# Nanobody mutations at the surface of YtkD

The target is the putative 8-oxo-dGTP diphosphatase YtkD from Bacteroidota.

Target sequence: MVTVELIPEGIRPLNISYVVIAARYKGGWLFVKHRRRGGWEMPAGHPGPGENTVEAAVRELMEETGAVSFIMEPVAFYSVDTGTGKQYGRLFFADVELTGPHSDTDEVEEVRIYRRLPRKLSLREVMSFLYRVAKRHAM

Starting nanobody, numbered sequentially along its chain: QLQLVESGGGLVQAGGSLRLSCTASGSIKNVGWFRQGPGKEREFVAVILSFDGRTYYVDSVKGRFTISRDNAKNTLYLQMNSLKSEDTAVYYCAASRGRYTMEYYWGKGTRVTVSS

Backbone model:
Amino acid sequence: MVTVELIPEGIRPLNISYVVIAARYKGGWLFVKHRRRGGWEMPAGHPGPGENTVEAAVRELMEETGAVSFIMEPVAFYSVDTGTGKQYGRLFFADVELTGPHSDTDEVEEVRIYRRLPRKLSLREVMSFLYRVAKRHAM
Amino acid sequence: QLQLVESGGGLVQAGGSLRLSCTASGSIKNVGWFRQGPGKEREFVAVILSFDGRTYYVDSVKGRFTISRDNAKNTLYLQMNSLKSEDTAVYYCAASRGRYTMEYYWGKGTRVTVSS
Repeated sequence: MVTVELIPEGIRPLNISYVVIAARYKGGWLFVKHRRRGGWEMPAGHPGPGENTVEAAVRELMEETGAVSFIMEPVAFYSVDTGTGKQYGRLFFADVELTGPHSDTDEVEEVRIYRRLPRKLSLREVMSFLYRVAKRHAM
Repeated sequence: QLQLVESGGGLVQAGGSLRLSCTASGSIKNVGWFRQGPGKEREFVAVILSFDGRTYYVDSVKGRFTISRDNAKNTLYLQMNSLKSEDTAVYYCAASRGRYTMEYYWGKGTRVTVSS
């Protein structure tokens, strides 16, 4: 069983393993299809060495979707518990104005705009939870 | 208000080179070049991220174009080599004031025409 929860405001986890970006574009949301996972997911990745979570979110959004003009806002920290350990992430919202070709062609097969949550979703429990949080934030 | 002024555009034969410059009236963070060809939408060309200096290019210009900056002069450059007719466009300088935003101020553009 996978449990996803928001971390209360004012609490900042020490070790953030993931950043996830809910990216709005042309009346929908950018989703990526990774070559190996088979389903759709919001742009996401790991912070690199020496990289803070905002820097990681900017980089991952650009590399995975080709976004080149946008604003970026933090939304919330969250936890994912798989029963064997708890991992922490940070959700961002991005309002994208312009895109170009994505640069992560080795791992990202396709970028698509969805007006609603895709039916074939990777990491369903995590992605569906975070999508709903981001939609509420964007309203 | 931040002002960006491009220069260096002109007419050049295919295979030739041009160097574009853009000077900013104040502090700039993320910087880039975009272009708009005849009958086309504005297209990303290149960007330098301020927080790590990483560069990104559209595939059609990789190996031919080089973006650079001189922070002491508040100036960015685009060196364009091996020019092709498809590079014909108005080139726009772009810059953000924040490290973590890709929200751009824009220059008014400089025209590049590549003749065969």

All structures and binding outcomes here are computer predictions, not measurements.

## Design 1

How do Phe51Lys and Tyr100Ile affect the starting binder's affinity for the target?

Prediction: Affinity decreases sharply, and the starting design remains the current lead. Binder Phe51, in the CDR2 loop, rests against Glu55 and Val58 of a target helix. Binder Tyr100, in CDR3, covers target Val54 and Glu55 and hydrogen-bonds to Asn52. With both rings replaced, no reliable complex emerges, and the two effects cannot be separated.

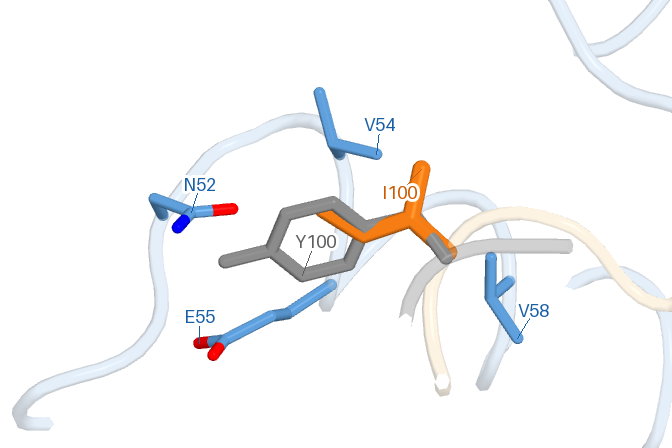
Tyr100Ile, with the old side chain gray, the new one orange, and target Asn52, Val54, Glu55 and Val58 blue. Only one of the repeated predictions is pictured each time, with dashes for its possible hydrogen bonds; the text follows the consensus of the predictions, so the two can differ.

## Design 2

After Thr101Asn, does the binder attach to the target better than before?

Prediction: Yes, it attaches far better and becomes the current lead. In CDR3, Thr101 only grazes Phe70 and Ile71 of a target strand. Asn101 lies against Ile71 and hydrogen-bonds to the backbone of target Met72, probably because its amide reaches farther than threonine's hydroxyl. The gain comes despite two lost hydrogen bonds: binder Tyr100 to target Asn52, and a backbone link between binder Glu103 and target Phe70.

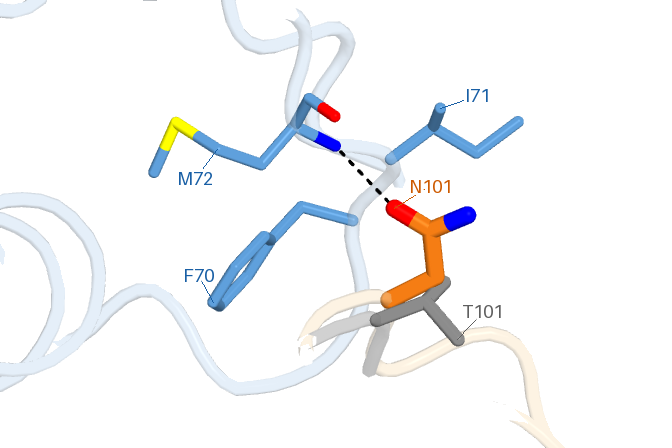
Thr101Asn beside target Phe70, Ile71 and Met72.

## Design 3

Does the Phe51Tyr variant bind more tightly than the current lead?

Prediction: No, binding is much weaker. Tyrosine adds only a hydroxyl to the ring that meets target Glu55 and Val58, yet the binder can no longer be placed reliably. The site may accommodate a polar ring tip poorly.

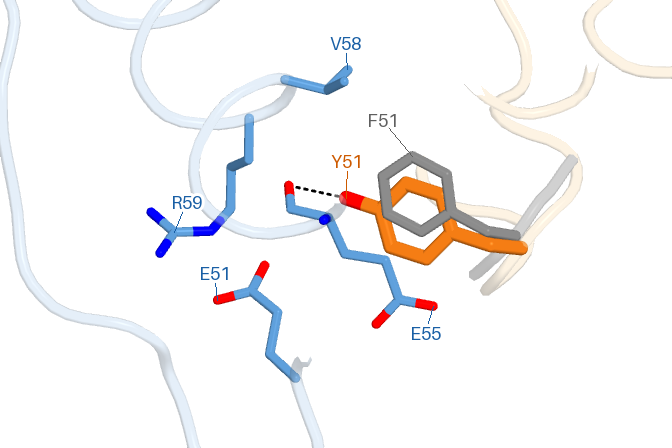
Phe51Tyr near target Glu51, Glu55, Val58 and Arg59.

## Design 4

What happens to affinity when Leu49Phe and Phe51Asn are introduced?

Prediction: Affinity falls steeply. In the lead, binder Leu49 touches target Met62, one helical turn beyond the Val58 contacted by binder Phe51. The mutations enlarge one hydrophobic side chain and make the other small and polar. Crowding or lost packing could be responsible, but there is no dependable structure to decide between them.

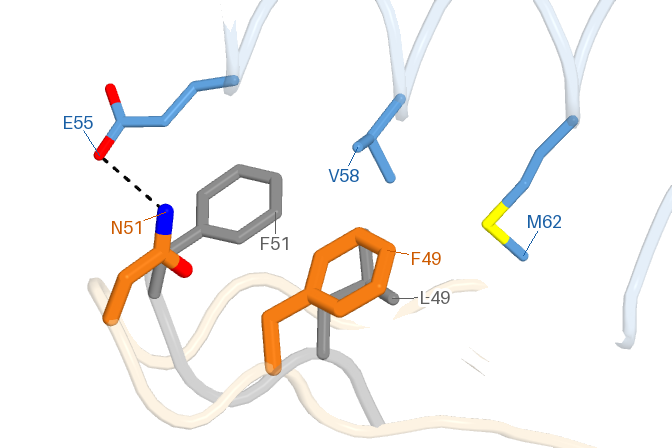
Leu49Phe and Phe51Asn with target Glu55, Val58 and Met62.

## Design 5

Does Tyr56Thr leave binding better or worse than in the current lead?

Prediction: Far worse. Binder Tyr56, at the end of CDR2, lies against target Met62 and Glu63 and hydrogen-bonds to the latter. Threonine keeps a hydroxyl but is probably too short to do either job, and the variant finds no convincing fit.

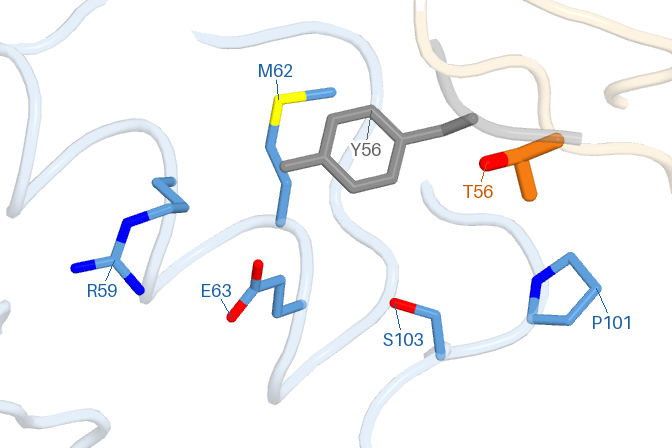
Tyr56Thr near target Arg59, Met62 and Glu63.

## Design 6

Is Tyr100Leu likely to hurt the interaction with the target?

Prediction: Yes, it likely hurts it badly. The lead's Tyr100 spreads its ring over target Val54 and Glu55, whereas leucine leaves the binding arrangement uncertain. Hydrophobic character alone seems insufficient here, and tyrosine's shape or hydroxyl may matter.

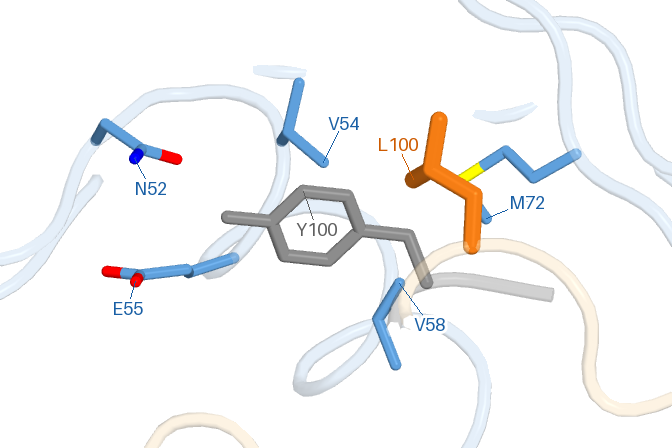
Tyr100Leu beside target Asn52, Val54 and Glu55.

## Design 7

What effect does Arg54Tyr have on affinity?

Prediction: Affinity decreases greatly. Binder Arg54, in CDR2, forms a salt bridge with target Glu63 while lying against the similarly charged target Arg59. Tyrosine removes the positive charge, and no trustworthy complex results. The salt bridge plausibly outweighs the nearby repulsion.

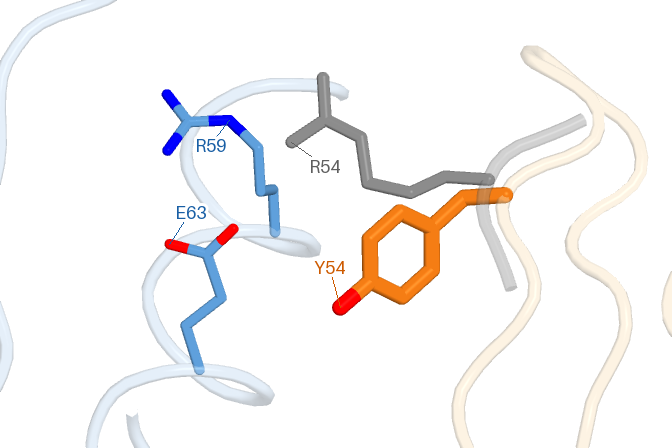
Arg54Tyr with target Arg59 and Glu63.

## Design 8

With Tyr100Met and Tyr104Gln, does the binder attach better than before?

Prediction: No, it attaches far less well. Binder Met100 keeps contact with target Val54 but trades Glu55 for Met72, Glu73 and Pro74. Binder Tyr104 hydrogen-bonds to the backbone of target Val68 and rests on Ser69, whereas Gln104 only brushes Ser69. Binder Phe51 also loses target Val58. The new contacts apparently cannot offset these losses, though neither mutation is tested alone.

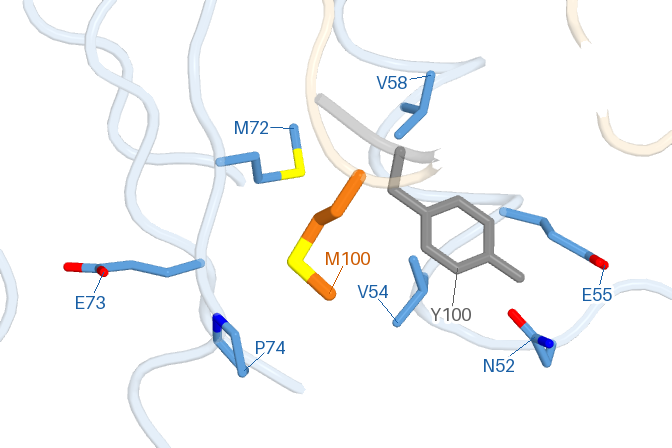
Tyr100Met among target Val54, Glu55, Met72, Glu73 and Pro74.

## Design 9

Does the variant with Asp52Ser and Met102Leu bind more tightly than the current lead?

Prediction: Yes, it binds more tightly, and both mutations join Thr101Asn in the lead. Binder Asp52 sits near the negative charge of target Glu51, while neutral Ser52 makes no lasting contact. Binder Leu102 keeps the backbone hydrogen bonds to target Ser69 and Phe70 and the packing against Met62 and Phe70, but now leans on Val68 instead of Ser69. Reduced repulsion, a better hydrophobic fit, or both could explain the gain.

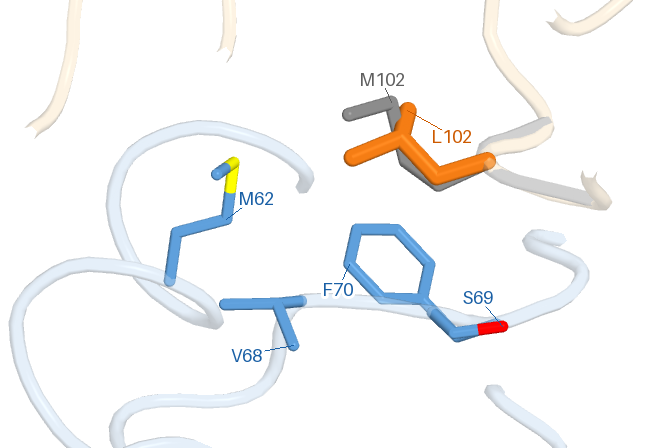
Met102Leu with target Met62, Val68, Ser69 and Phe70.

## Design 10

What happens to affinity when Asn101Leu and Glu103Met are introduced?

Prediction: Affinity falls sharply. Both original CDR3 residues touch target Ile71, and Asn101 also hydrogen-bonds to the backbone of target Met72. Hydrophobic replacements might seem suited to an isoleucine, but they yield no credible complex. Leucine's side chain cannot form that hydrogen bond, which is one possible contributor.

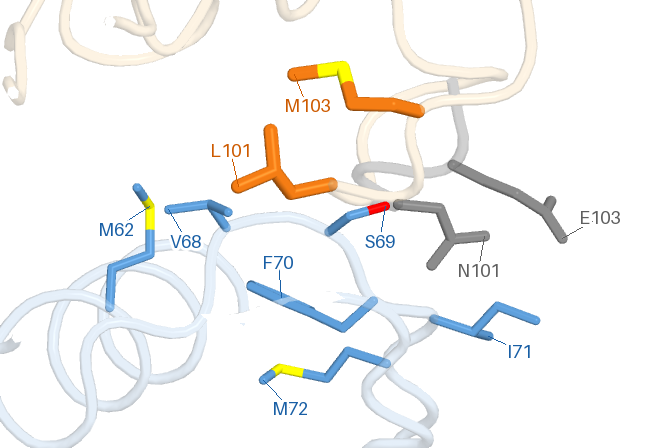
Asn101Leu and Glu103Met along target Val68 to Met72.

## Design 11

Do Arg54Gln and Leu102Phe leave binding better or worse than in the current lead?

Prediction: Worse. Binder Gln54 loses the salt bridge and only skims target Arg59 and Glu63. Binder Phe102 retains its backbone hydrogen bonds but shifts from target Met62 and Val68 to Val58 and Ser69. Its neighbor Asn101 loses both target Ile71 and Met72, perhaps displaced by the larger ring. A salt bridge gained between binder Arg99 and target Glu55 does not rescue the pair.

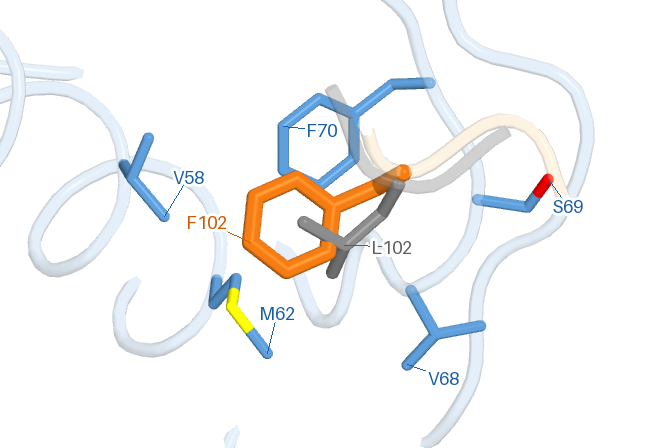
Leu102Phe among target Val58, Met62, Val68, Ser69 and Phe70.

## Design 12

Are Phe51Tyr and Asn101Ser likely to hurt the interaction?

Prediction: Yes, they likely hurt it severely. Binder Tyr51 still meets target Glu55 and Val58 and adds a hydrogen bond to the Glu55 backbone. Binder Ser101 keeps the bond to target Met72 but loses Ile71. These modest changes do not explain so large a drop, although Phe51Tyr alone is also very costly in Design 3.

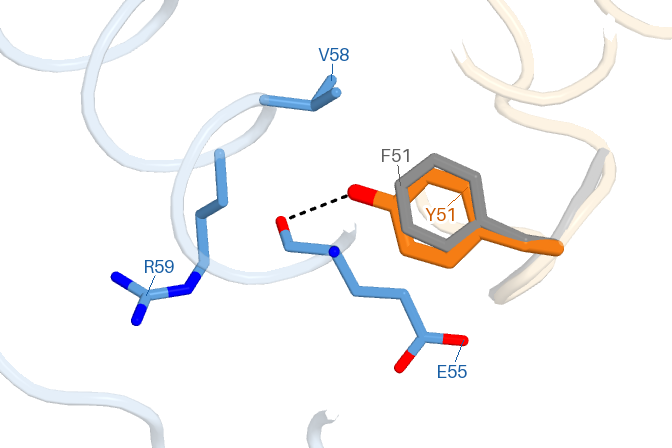
Phe51Tyr beside target Glu55, Val58 and Arg59.

## Design 13

How does Tyr56Asn affect affinity?

Prediction: Affinity decreases steeply. Asparagine can form hydrogen bonds but lacks the ring that covers target Met62 and Glu63, and the binder's placement becomes uncertain. Together with Tyr56Thr, this suggests that polarity cannot substitute for tyrosine's reach and surface.

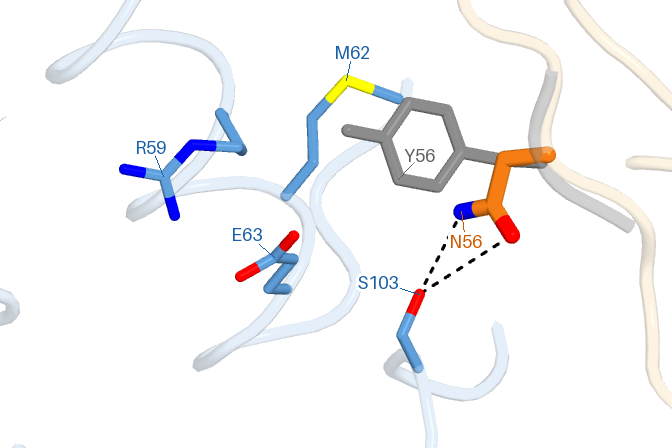
Tyr56Asn near target Arg59, Met62, Glu63 and Ser103.

## Design 14

After Arg99His and Glu103Phe, does the binder attach better than before?

Prediction: No, it attaches much less well. In the lead, binder Arg99 has no persistent partner, and Glu103 rests on target Ile71. A bulky ring may fit poorly beside that strand, but with two mutations and no reliable structure, the cause remains open.

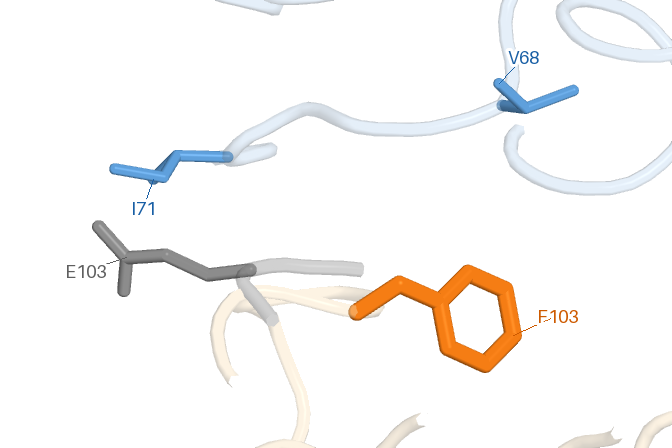
Glu103Phe with target Val68 and Ile71.

## Design 15

Does the variant with Asn101Met and Leu102Met bind more tightly than the current lead?

Prediction: No, binding is far weaker, with no well-defined complex. Binder position 101 loses the amide that bonds to target Met72, while position 102, beside target Met62 and Phe70, reverts to methionine. Earlier leads tolerate Met102, which casts suspicion on Asn101Met, but no design isolates it.

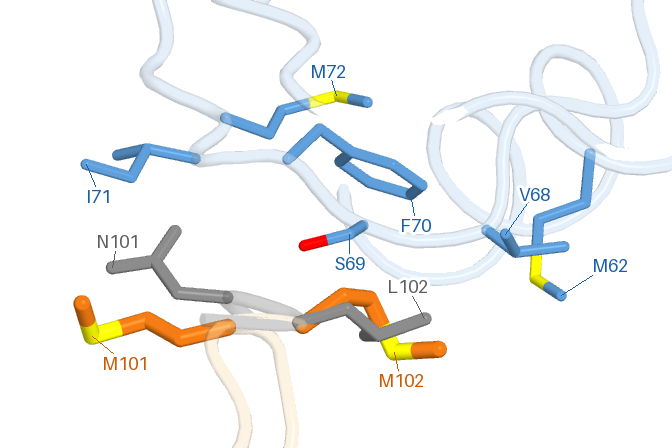
Asn101Met and Leu102Met near target Met62, Phe70, Ile71 and Met72.

## Design 16

What happens to affinity when Phe51Leu is introduced?

Prediction: Affinity falls greatly. Leucine remains hydrophobic but offers less surface to target Glu55 and Val58, and no convincing arrangement appears. Since tyrosine also fares poorly, the site seems to prefer a flat, wholly nonpolar ring.

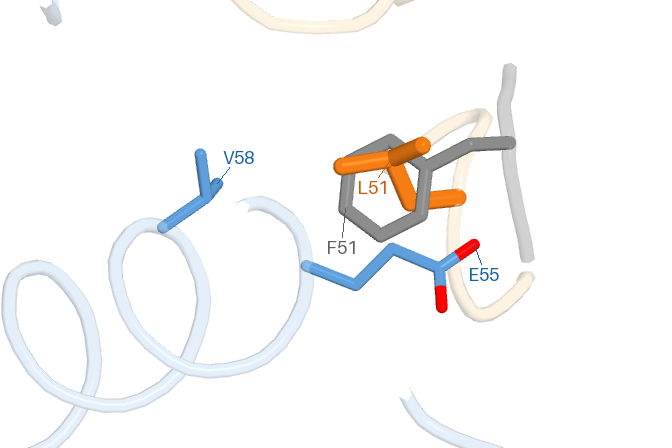
Phe51Leu beside target Glu55 and Val58.

## Design 17

Do Tyr100Phe and Glu103Trp leave binding better or worse than in the current lead?

Prediction: Far worse. The binder's ring over target Val54 and Glu55 loses its hydroxyl, and a large indole replaces the glutamate beside target Ile71. Either change could disturb CDR3, and the modelled complex is too uncertain to distinguish them.

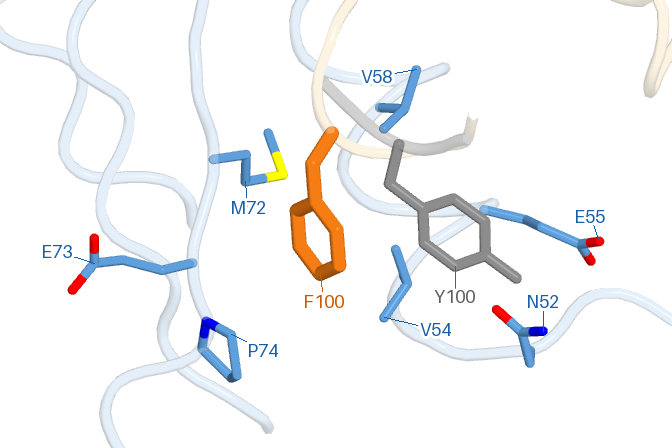
Tyr100Phe near target Asn52, Val54, Glu55 and Met72.

## What the target wants from a binder

The best design overall is Design 9, which carries Asp52Ser, Thr101Asn and Met102Leu. Its interface is modelled with confidence, and it is predicted to bind far better than the start.

Final sequence: QLQLVESGGGLVQAGGSLRLSCTASGSIKNVGWFRQGPGKEREFVAVILSFSGRTYYVDSVKGRFTISRDNAKNTLYLQMNSLKSEDTAVYYCAASRGRYNLEYYWGKGTRVTVSS

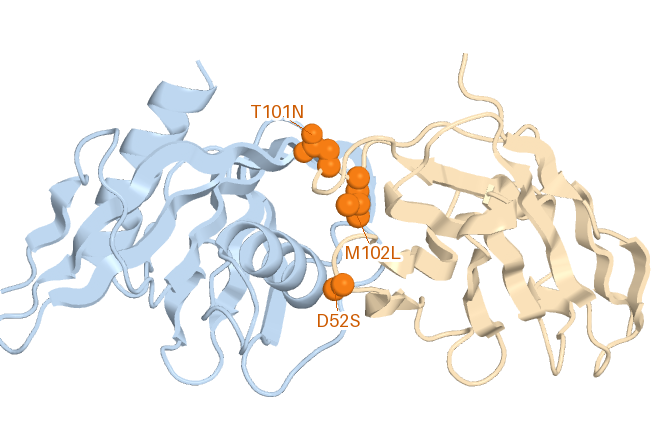
The final complex, with the target pale blue, the binder pale orange and the mutated side chains as orange spheres.

Along the target helix from Val54 to Glu63, the predictions favor a binder with phenylalanine at 51, tyrosines at 56 and 100, and arginine at 54 to pair with target Glu63. Binder Leu49 adds hydrophobic contact with target Met62.

Along the target strand from Val68 to Met72, they favor hydrogen bonds involving the backbone, made by binder Asn101, Leu102 and Tyr104, with Glu103 resting on target Ile71. Leucine at 102, bridging helix and strand, is favored together with a neutral serine at 52. Binder Phe34, Phe44, Val58 and Trp106 add nonpolar contacts around target Val68, Leu98 and Pro101, though alternatives there are untested.

The predictions argue against shrinking the rings at binder positions 51, 56 and 100, adding a hydroxyl at 51, or removing the charge at 54. Replacing Asn101 or Tyr104, putting phenylalanine at 49 or 102, and making 103 hydrophobic also look unfavorable, although that evidence comes only from paired mutations.